# Amino acid replacements in a minibinder against a RadC-like JAB domain

The target was a RadC-like JAB domain-containing protein from Butyrivibrio sp. ob235.

Target sequence: MRSDSGYDSQLDDIVPVENRITEAVIDNLAKPIFVTIQDDSISEYIYSYCKHLLKYSMERHESKEVAYAINLNTLDFVGAVFGTSRTVDIEELISKMDGSEYIFIVLHNHPSNSTFSPKDLNTFFEAINISVLVVIGNSGAIHVIEKTKPVSEENYLLIKKILINYRKALCDFDEAISGLQEFGVIYSSF

Starting minibinder sequence: MYEEIEELLRELEENDAYRDYLSPEAVAEAREEFEAAGDDPEALSDALRDLISLLDPAVEEAMDKFKGFGADIFVIQPSAKAKRLLKELEAQ

Backbone model:
């Protein structure tokens, strides 16, 4: 991997200045609403973590992707992982989930301010322990996807077809989400 | 309810991360109020409201100071747990 001619270029993982998080974004962050979370105190708690995540990414991780996991039943903070300007791998967080189904929320940020990628959605539906996934754009857009019930094996096969089409750009995000909502999945943006 | 309240108080008393935001004296006063409340639901609710009034400014201070990952994030948990307990008690 390392050679004199190209050695430094493999470390050029930079969030462009226009995509860096600012204090103004954090101060003005909208409060997300979670349809499956009826207790306002839990929603306020998650909102505090959304702000904390952006502040940590801004001050300590160069506005790159960071992911947090929280147990919605116990309210325990499970852990964090640190990614690149384009990705974060949450397998370590999943390994810390106790095998309880769909009681965890994962928060992460996107420097591009984009909604869920095909990879984000694939991870969400493959991980039985995650009930809510949140992406917070570095410019303050918030996207939430929630499972209202466990995903059955037969429904997962149908969901996977939708996700493959989305990955192949055979449908756009709005079309993918519309299809997914037939399986007890709720998408919200703020 | 007693077990969850005791667990919360013990966390506040024993975790050094809170000392930047909560005096040991304030936590001790909260414990005394819970002990005086006994099994009285209204007194327990009042004690929870008083605890929340202590914890919410600590959360705001932790977010403003932002000393780093870990210690600051855990100060958020006790306030949320206290609010959930209050809601559960008031629903009885």
């Amino acid at each position: 991997m390392r050679s004199d001619s190209g050695y430094d270029s493999q470390l050029d993982d930079i969030v462009p200045v226009e995509n860096r998080i600012t204090e103004a974004v954090i101060d003005n962050l909208a409060k997300p609403i979670f349809v499956t979370i009826q207790d306002d105190s839990i929603s306020e708690y998650i909102y505090s973590y959304c702000k904390h995540l952006l502040k940590y990414s801004m001050e300590r991780h160069e506005s790159k992707e960071v992911a947090y996991a929280i147990n919605l039943n116990t309210l325990d903070f499970v852990g964090a992982v640190f990614g690149t300007s384009r990705t974060v791998d949450i397998e370590e967080l999943i390994s810390k989930m106790d095998g309880s189904e769909y009681i965890f929320i994962v928060l992460h940020n996107h420097p591009s301010n984009s909604t869920f990628s095909p990879k984000d959605l694939n991870t969400f539906f493959e991980a039985i322990n995650i009930s809510v996934l949140v992406v917070i754009g570095n410019s303050g857009a918030i996207h939430v996807i929630e499972k209202t019930k466990p995903v059955s094996e037969e429904n997962y096969l149908l969901i996977k077809k939708i996700l493959i089409n989305y990955r192949k750009a055979l449908c756009d995000f709005d079309e993918a989400i519309s299809g997914l909502q037939e399986f007890g999945v709720i998408y919200s943006s703020f | 309810m007693y077990e969850e309240i005791e667990e919360l108080l013990r966390e506040l008393e024993e975790n050094d991360a809170y000392r930047d935001y909560l005096s040991p004296e304030a936590v001790a006063e909260a414990r005394e109020e819970f002990e005086a409340a006994g099994d009285d639901p209204e007194a327990l609710s009042d004690a929870l409201r008083d605890l929340i009034s202590l914890l919410d400014p600590a959360v705001e201070e932790a977010m403003d100071k932002f000393k780093g990952f870990g210690a600051d994030i855990f100060v958020i948990q006790p306030s949320a747990k206290a609010k959930r307990l209050l809601k559960e008690l008031e629903a009885q």

All structures and outcomes here were computed, not measured, with each effect judged by comparing predicted interfaces.

## Round 1: Phe69Ala and Lys81Glu

Two replacements in the binder's fourth helix removed an aromatic ring and reversed a positive charge. The starting design had no reliable placement on the target, so neither Phe69 nor Lys81 had known partners. Together, the changes were predicted to be harmful. The variant's placement was also uncertain, leaving no contacts to explain the result, and the starting design remained the running best.

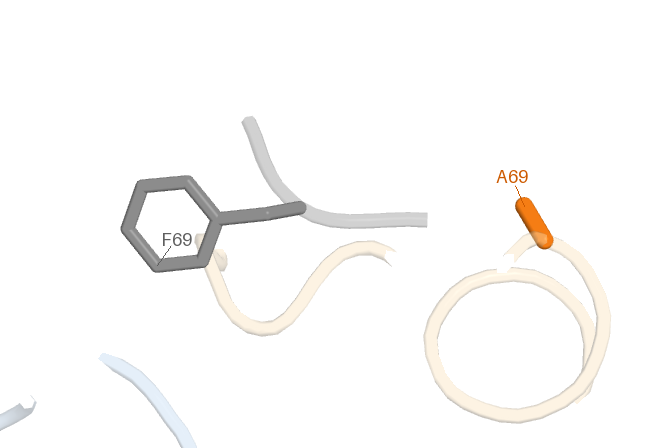
Phe69Ala, with the old binder laid onto the new pose, the old side chain gray and the new one orange; no target residue (blue in these close-ups) is near enough to be drawn. Only one of the repeated predictions is pictured each time, with dashes for its possible hydrogen bonds; the text goes by what most predictions agree on, which may be fewer bonds.

## Round 2: Arg84Tyr

Binder Arg84, also in the fourth helix and without assignable contacts, became a neutral, aromatic tyrosine. This was expected to reduce affinity and was not kept. The model still could not place the binder with confidence, so the cause was unclear.

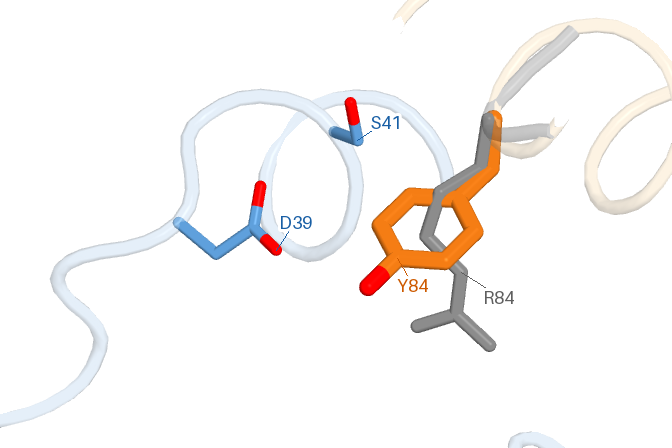
Arg84Tyr near target Asp39 and Ser41, with the old binder laid onto the new pose.

## Round 3: Ala47Met

In the binder's third helix, Ala47, whose contacts were likewise unknown, gave way to a longer, flexible methionine. The replacement was predicted to be harmless but no help. No dependable pose emerged, and the starting design stayed in place.

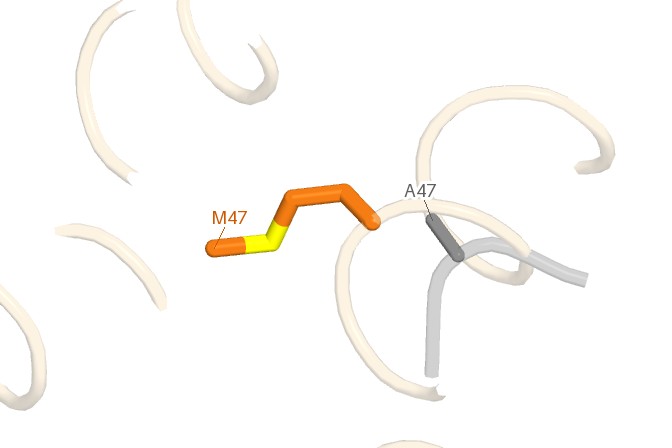
Ala47Met, with no target residue near enough to be drawn.

## Round 4: Phe66Leu

Binder Phe66, in the loop before the fourth helix, had no established partners when it was changed to leucine. The replacement was expected to enhance affinity, and the variant became the running best.

The binder now had a defined pose. Leu66 lay against target Lys55, Tyr56, Glu59 and Arg60 and formed a backbone hydrogen bond with Arg60. Long charged side chains have hydrocarbon stems that can, with a tyrosine ring, cradle a nonpolar group. A compact aliphatic residue probably suited this surface better than a broad phenyl ring.

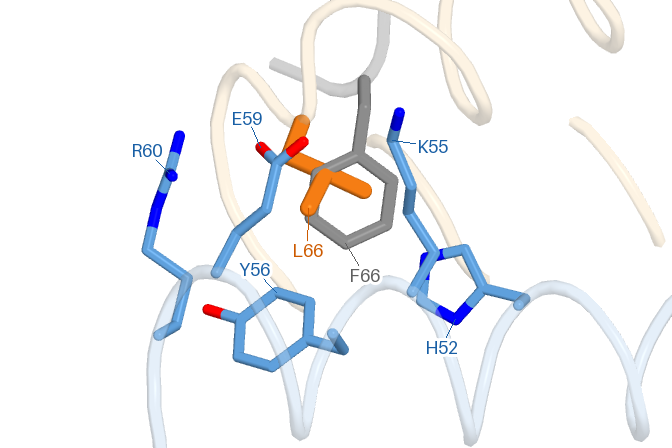
Phe66Leu beside target His52, Lys55, Tyr56, Glu59 and Arg60.

## Round 5: Arg19Pro and Ala80Gly

Binder Arg19 sat in a loop with no persistent target contact, while Ala80, in the fourth helix, rested on target Tyr45. Replacing them with proline and glycine was predicted to be very helpful, and both were carried forward.

Pro19 made no lasting contact either, and Gly80 only grazed target Tyr45 and Leu75. Elsewhere, binder Arg84 gained packing against target Ile42, and binder Asp64 gained a backbone hydrogen bond with target Lys55. Binder Ile73 lost its backbone hydrogen bond with target Tyr49 and its packing against His52. Removing a methyl group may have let the helix settle differently, or proline may have stiffened its loop, but neither replacement was tested alone.

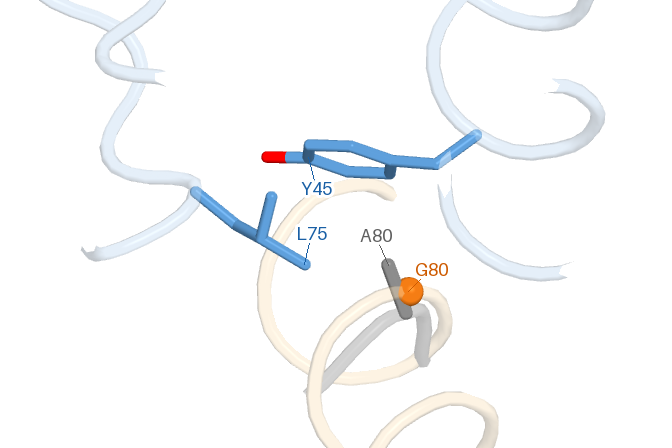
Ala80Gly beside target Tyr45 and Leu75.

## Round 6: Lys87Thr

Near the end of the fourth helix, binder Lys87 lay against target Asp39 and formed a salt bridge with Asp40. Threonine in its place was expected to reduce affinity sharply and was discarded. Thr87 only brushed target Asp39 and Ser41, probably because it had neither the reach nor the positive charge to engage the acidic pair.

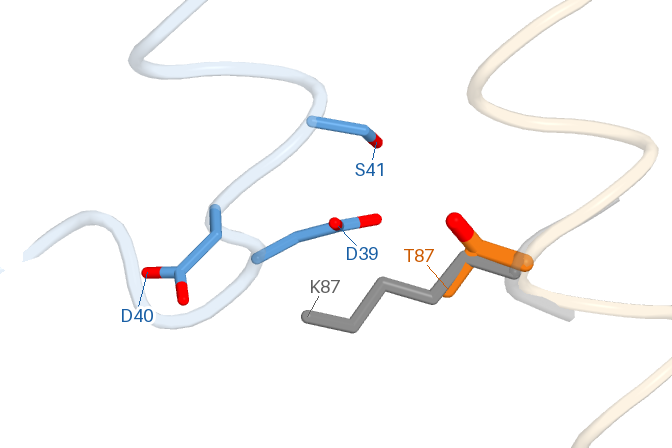
Lys87Thr beside target Asp39, Asp40 and Ser41.

## Round 7: Ile73Leu and Arg84Tyr

Both positions lay in the binder's fourth helix. Ile73 packed against target Tyr49 and Phe77, while Arg84 touched Ile42 and Leu75 and hydrogen-bonded to the backbone of Asn73. The combination of leucine and tyrosine was predicted to be very harmful, so the running best stood.

Leu73 kept the same partners. Tyr84 lay against target Asp39, Ile42 and Leu75 but lacked the hydrogen bond. Farther away, binder Asp64 lost its bond to target Lys55, and binder Leu66 no longer packed against target Arg60. Trading a hydrogen bond for a bulky ring may have been costly, in keeping with round 2, although a contribution from Leu73 could not be excluded.

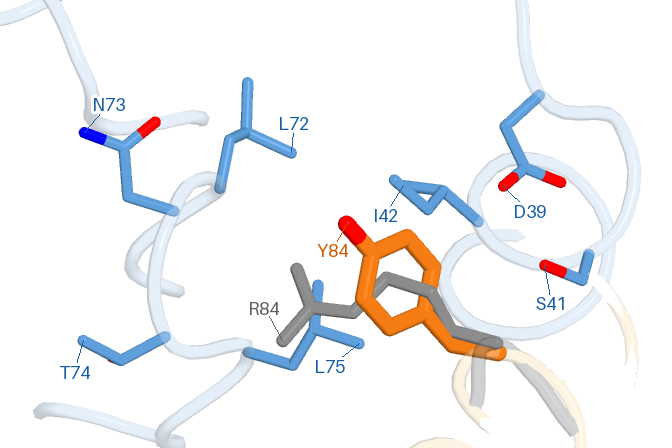
Arg84Tyr among target Asp39, Ser41, Ile42, Leu72, Asn73, Thr74 and Leu75.

## Round 8: Phe69Tyr

Binder Phe69 was nestled in a largely aromatic patch of the target, formed by His52, Tyr56, Tyr68, Phe77, Ala80 and Phe82. Adding a hydroxyl group to make tyrosine was expected to reduce affinity, and phenylalanine was retained.

Tyr69 lost touch with target His52 and Tyr68. The bond from binder Asp64 to target Lys55 and the packing of binder Leu66 against target Arg60 also disappeared. A hydroxyl needs room and a polar partner, and this site may have offered too little of either, displacing the ring.

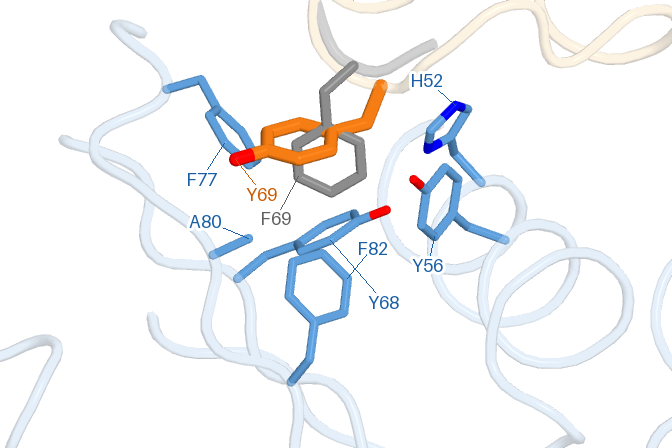
Phe69Tyr among target His52, Tyr56, Tyr68, Phe77, Ala80 and Phe82.

## Round 9: Leu66Ile and Ile76Thr

The binder's loop residue Leu66, by now touching target His52 as well as Lys55, Tyr56, Glu59 and Arg60, became isoleucine. Ile76, which packed from the fourth helix against target Tyr49 and His52, became threonine. A large loss of affinity was expected, and the pair was dropped.

The variant could no longer be placed reliably. Threonine may have offered the target's rings too little nonpolar surface, or isoleucine may have fitted the loop poorly; this round could not separate the two.

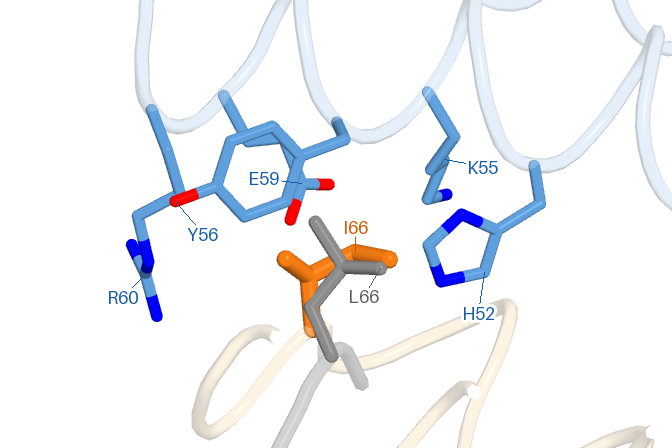
Leu66Ile beside target His52, Lys55, Tyr56, Glu59 and Arg60.

## Round 10: Ile76Tyr and Lys83Tyr

Tyrosines replaced binder Ile76, the partner of target Tyr49 and His52, and binder Lys83, which lay farther along the same helix and scarcely reached target Ser41. The prediction was that this would be very harmful, and neither was kept. The pose again became uncertain. Crowding at the closely packed position 76 was a plausible cause, but it was not isolated.

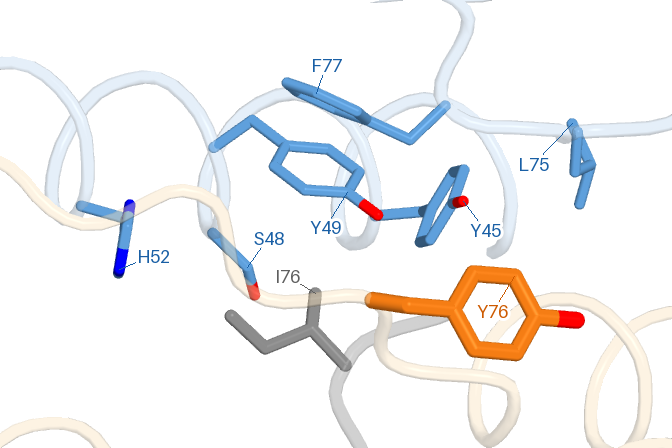
Ile76Tyr near target Tyr45, Ser48, Tyr49, His52, Leu75 and Phe77, with the variant laid onto the earlier design's pose.

## Round 11: Leu66Val

Binder Leu66, lying against target His52, Lys55, Tyr56, Glu59 and Arg60, was shortened to valine. This was predicted to be harmless, with no clear gain, so leucine stayed.

Val66 lost His52 but kept the other partners, and it made backbone hydrogen bonds with both Glu59 and Arg60. The added bond may have offset the lost packing. Since valine branches next to the backbone, as isoleucine does, its tolerance cast more suspicion on Ile76Thr in round 9, without settling the matter.

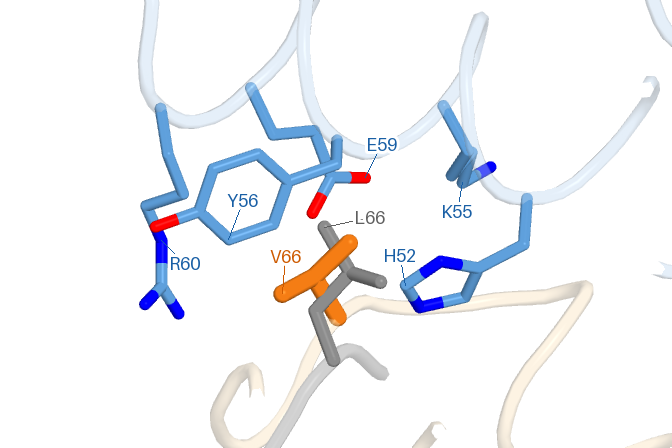
Leu66Val beside target His52, Lys55, Tyr56, Glu59 and Arg60.

## Round 12: Lys81Phe

From the fourth helix, binder Lys81 packed against target Leu75 and formed a salt bridge with Asp76. Phenylalanine here was expected to reduce affinity greatly and was rejected. No trustworthy pose remained. Lysine offers a nonpolar stem to the leucine and a charged tip to the aspartate, and a phenyl ring presumably could not fill both roles.

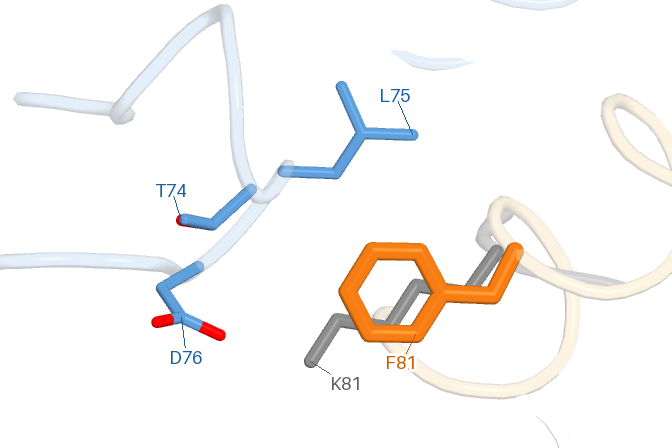
Lys81Phe near target Thr74, Leu75 and Asp76, with the variant laid onto the earlier design's pose.

## Round 13: Arg84Glu

Binder Arg84, which touched target Ile42 and Leu75 and bonded to the Asn73 backbone, had its charge reversed by glutamate. The replacement was predicted to be very harmful, leaving the running best unchanged. The binder lost its defined placement. Glutamate cannot donate a hydrogen bond as arginine does, and the nearby target Asp39 and Asp40 probably repelled it.

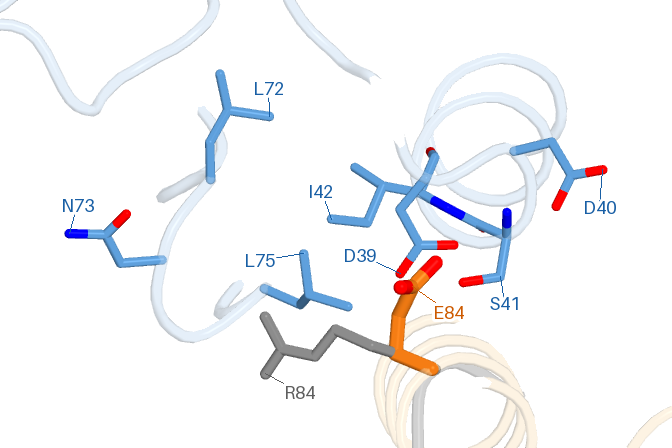
Arg84Glu near target Asp39, Asp40, Ser41, Ile42, Leu72, Asn73 and Leu75, with the variant laid onto the earlier design's pose.

## Round 14: Lys83Asn

Binder Lys83, in only glancing contact with target Ser41, became a shorter, neutral asparagine. Affinity was expected to stay about the same, and the replacement was not adopted. Asn83 grazed the same serine. With no salt bridge to lose, this peripheral position apparently had little need of its charge.

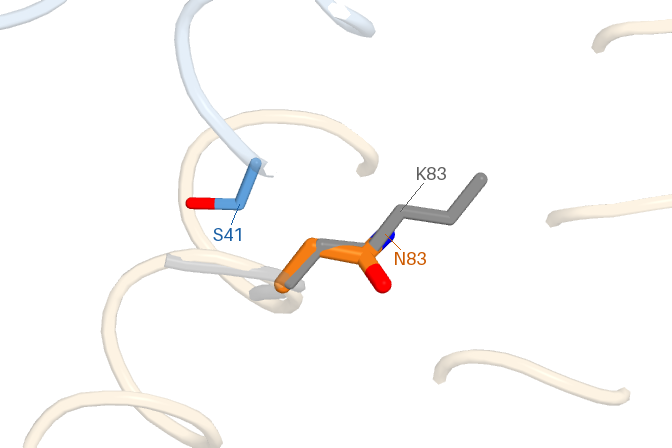
Lys83Asn beside target Ser41.

## Round 15: Lys87Gln

Glutamine replaced binder Lys87, the partner of target Asp39 and Asp40, preserving much of its length but not its charge. This was predicted to be very harmful, so lysine remained. Like threonine, Gln87 made only faint contact with target Asp39 and Ser41. The similar results from two different neutral residues suggested that the salt bridge was what mattered.

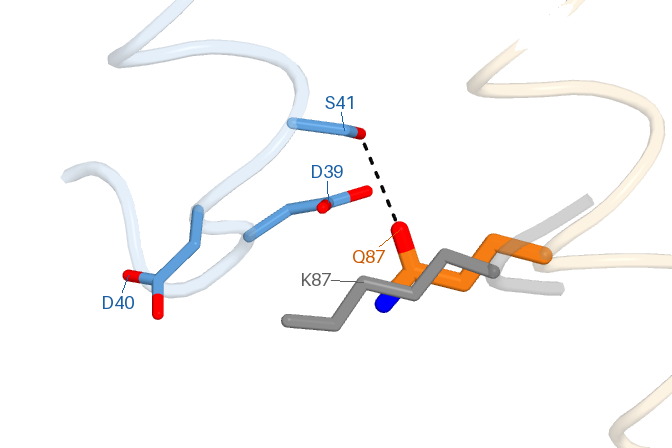
Lys87Gln beside target Asp39, Asp40 and Ser41.

## Round 16: Asp64Tyr and Lys81His

Binder Asp64, in the third helix, had a backbone hydrogen bond with target Lys55, and binder Lys81 engaged target Leu75 and Asp76. Changing them to tyrosine and histidine was expected to reduce affinity markedly, and the variant was set aside.

Tyr64 hardly reached Lys55. His81 hydrogen-bonded to Asp76 but lacked the salt bridge and the Leu75 packing. Binder Arg84 lost target Ile42 and its bond to Asn73, while picking up Thr74. Binder Glu60 gained a salt bridge with target Lys51, and binder Lys83 packed against target Ser41, but these gains evidently did not compensate. Losing Lys81 was a likely contributor, given round 12, though Tyr64 may also have played a part.

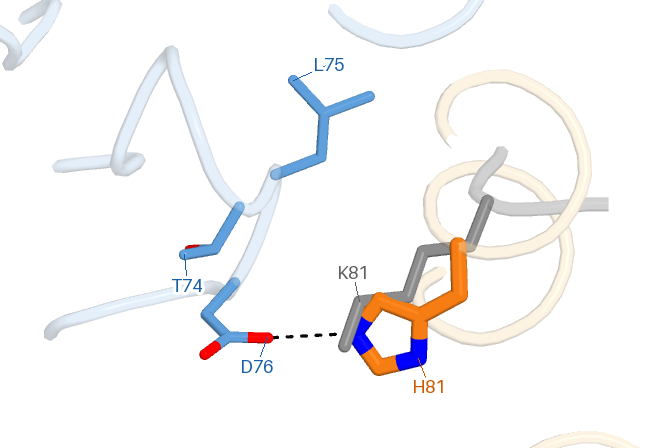
Lys81His beside target Thr74, Leu75 and Asp76.

## Round 17: Arg84His

Binder Arg84, packed against target Ile42 and Leu75 and bonded to the Asn73 backbone, was replaced by histidine. This was expected to enhance affinity greatly, and the variant became the running best.

His84 kept both nonpolar partners and exchanged the Asn73 bond for hydrogen bonds to target Asp39 and Ser41. Binder Lys65 gained a backbone hydrogen bond with target Arg60, while binder Asp64 lost its bond with target Lys55. The small imidazole ring probably suited this mixed site by packing and hydrogen bonding at once. Tyrosine had packed without bonding, and glutamate had brought a negative charge to an acidic surface.

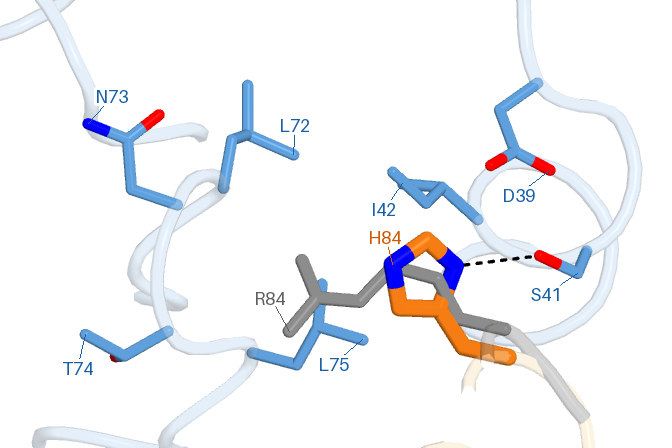
Arg84His among target Asp39, Ser41, Ile42, Leu72, Asn73, Thr74 and Leu75.

## What the target wants from a binder

The best design overall carried Arg19Pro, Phe66Leu, Ala80Gly and Arg84His. It had a confidently modelled interface and was expected to have much higher affinity than the starting design.

Final minibinder sequence: MYEEIEELLRELEENDAYPDYLSPEAVAEAREEFEAAGDDPEALSDALRDLISLLDPAVEEAMDKLKGFGADIFVIQPSGKAKHLLKELEAQ

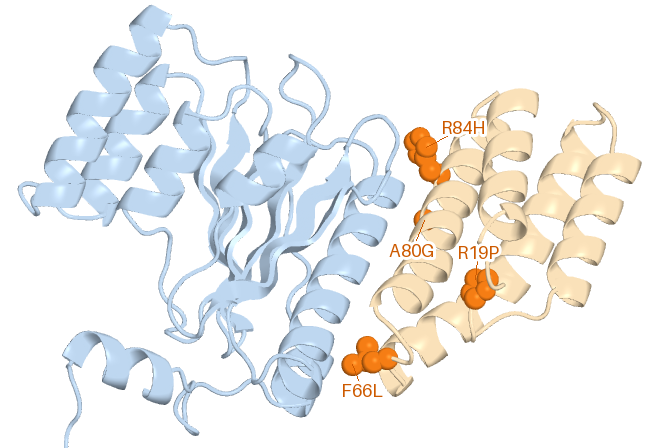
The whole final complex, with the target pale blue, the binder pale orange and the side chains that differ from the start as orange spheres.

The predictions favored an interface carried by the binder's fourth helix and the loop before it. At one end, they favored a compact aliphatic residue at position 66, either leucine or valine, and phenylalanine at 69 in the target's aromatic patch. In the middle, binder Ile73 and Ile76 covered target Tyr49 and its neighbors and appeared worth keeping, although they were only changed in pairs with other residues. Gly80 and Pro19 were favored together, with their separate roles unknown.

At the other end, the predictions favored positive charges at binder positions 81 and 87, facing target Asp76 and the Asp39–Asp40 pair, with histidine at 84 linking polar and nonpolar partners. Position 83 tolerated asparagine. Other features of the final model went untested, including hydrogen bonds from binder Asp72 to target His52 and from binder Gln77 to the backbone of target Phe77, and a possible repulsion between binder Glu11 and target Asp76.

The changes to avoid, according to these predictions, were phenylalanine at 66, an added hydroxyl at 69, glutamate or tyrosine at 84, and loss of the lysine at 81 or 87.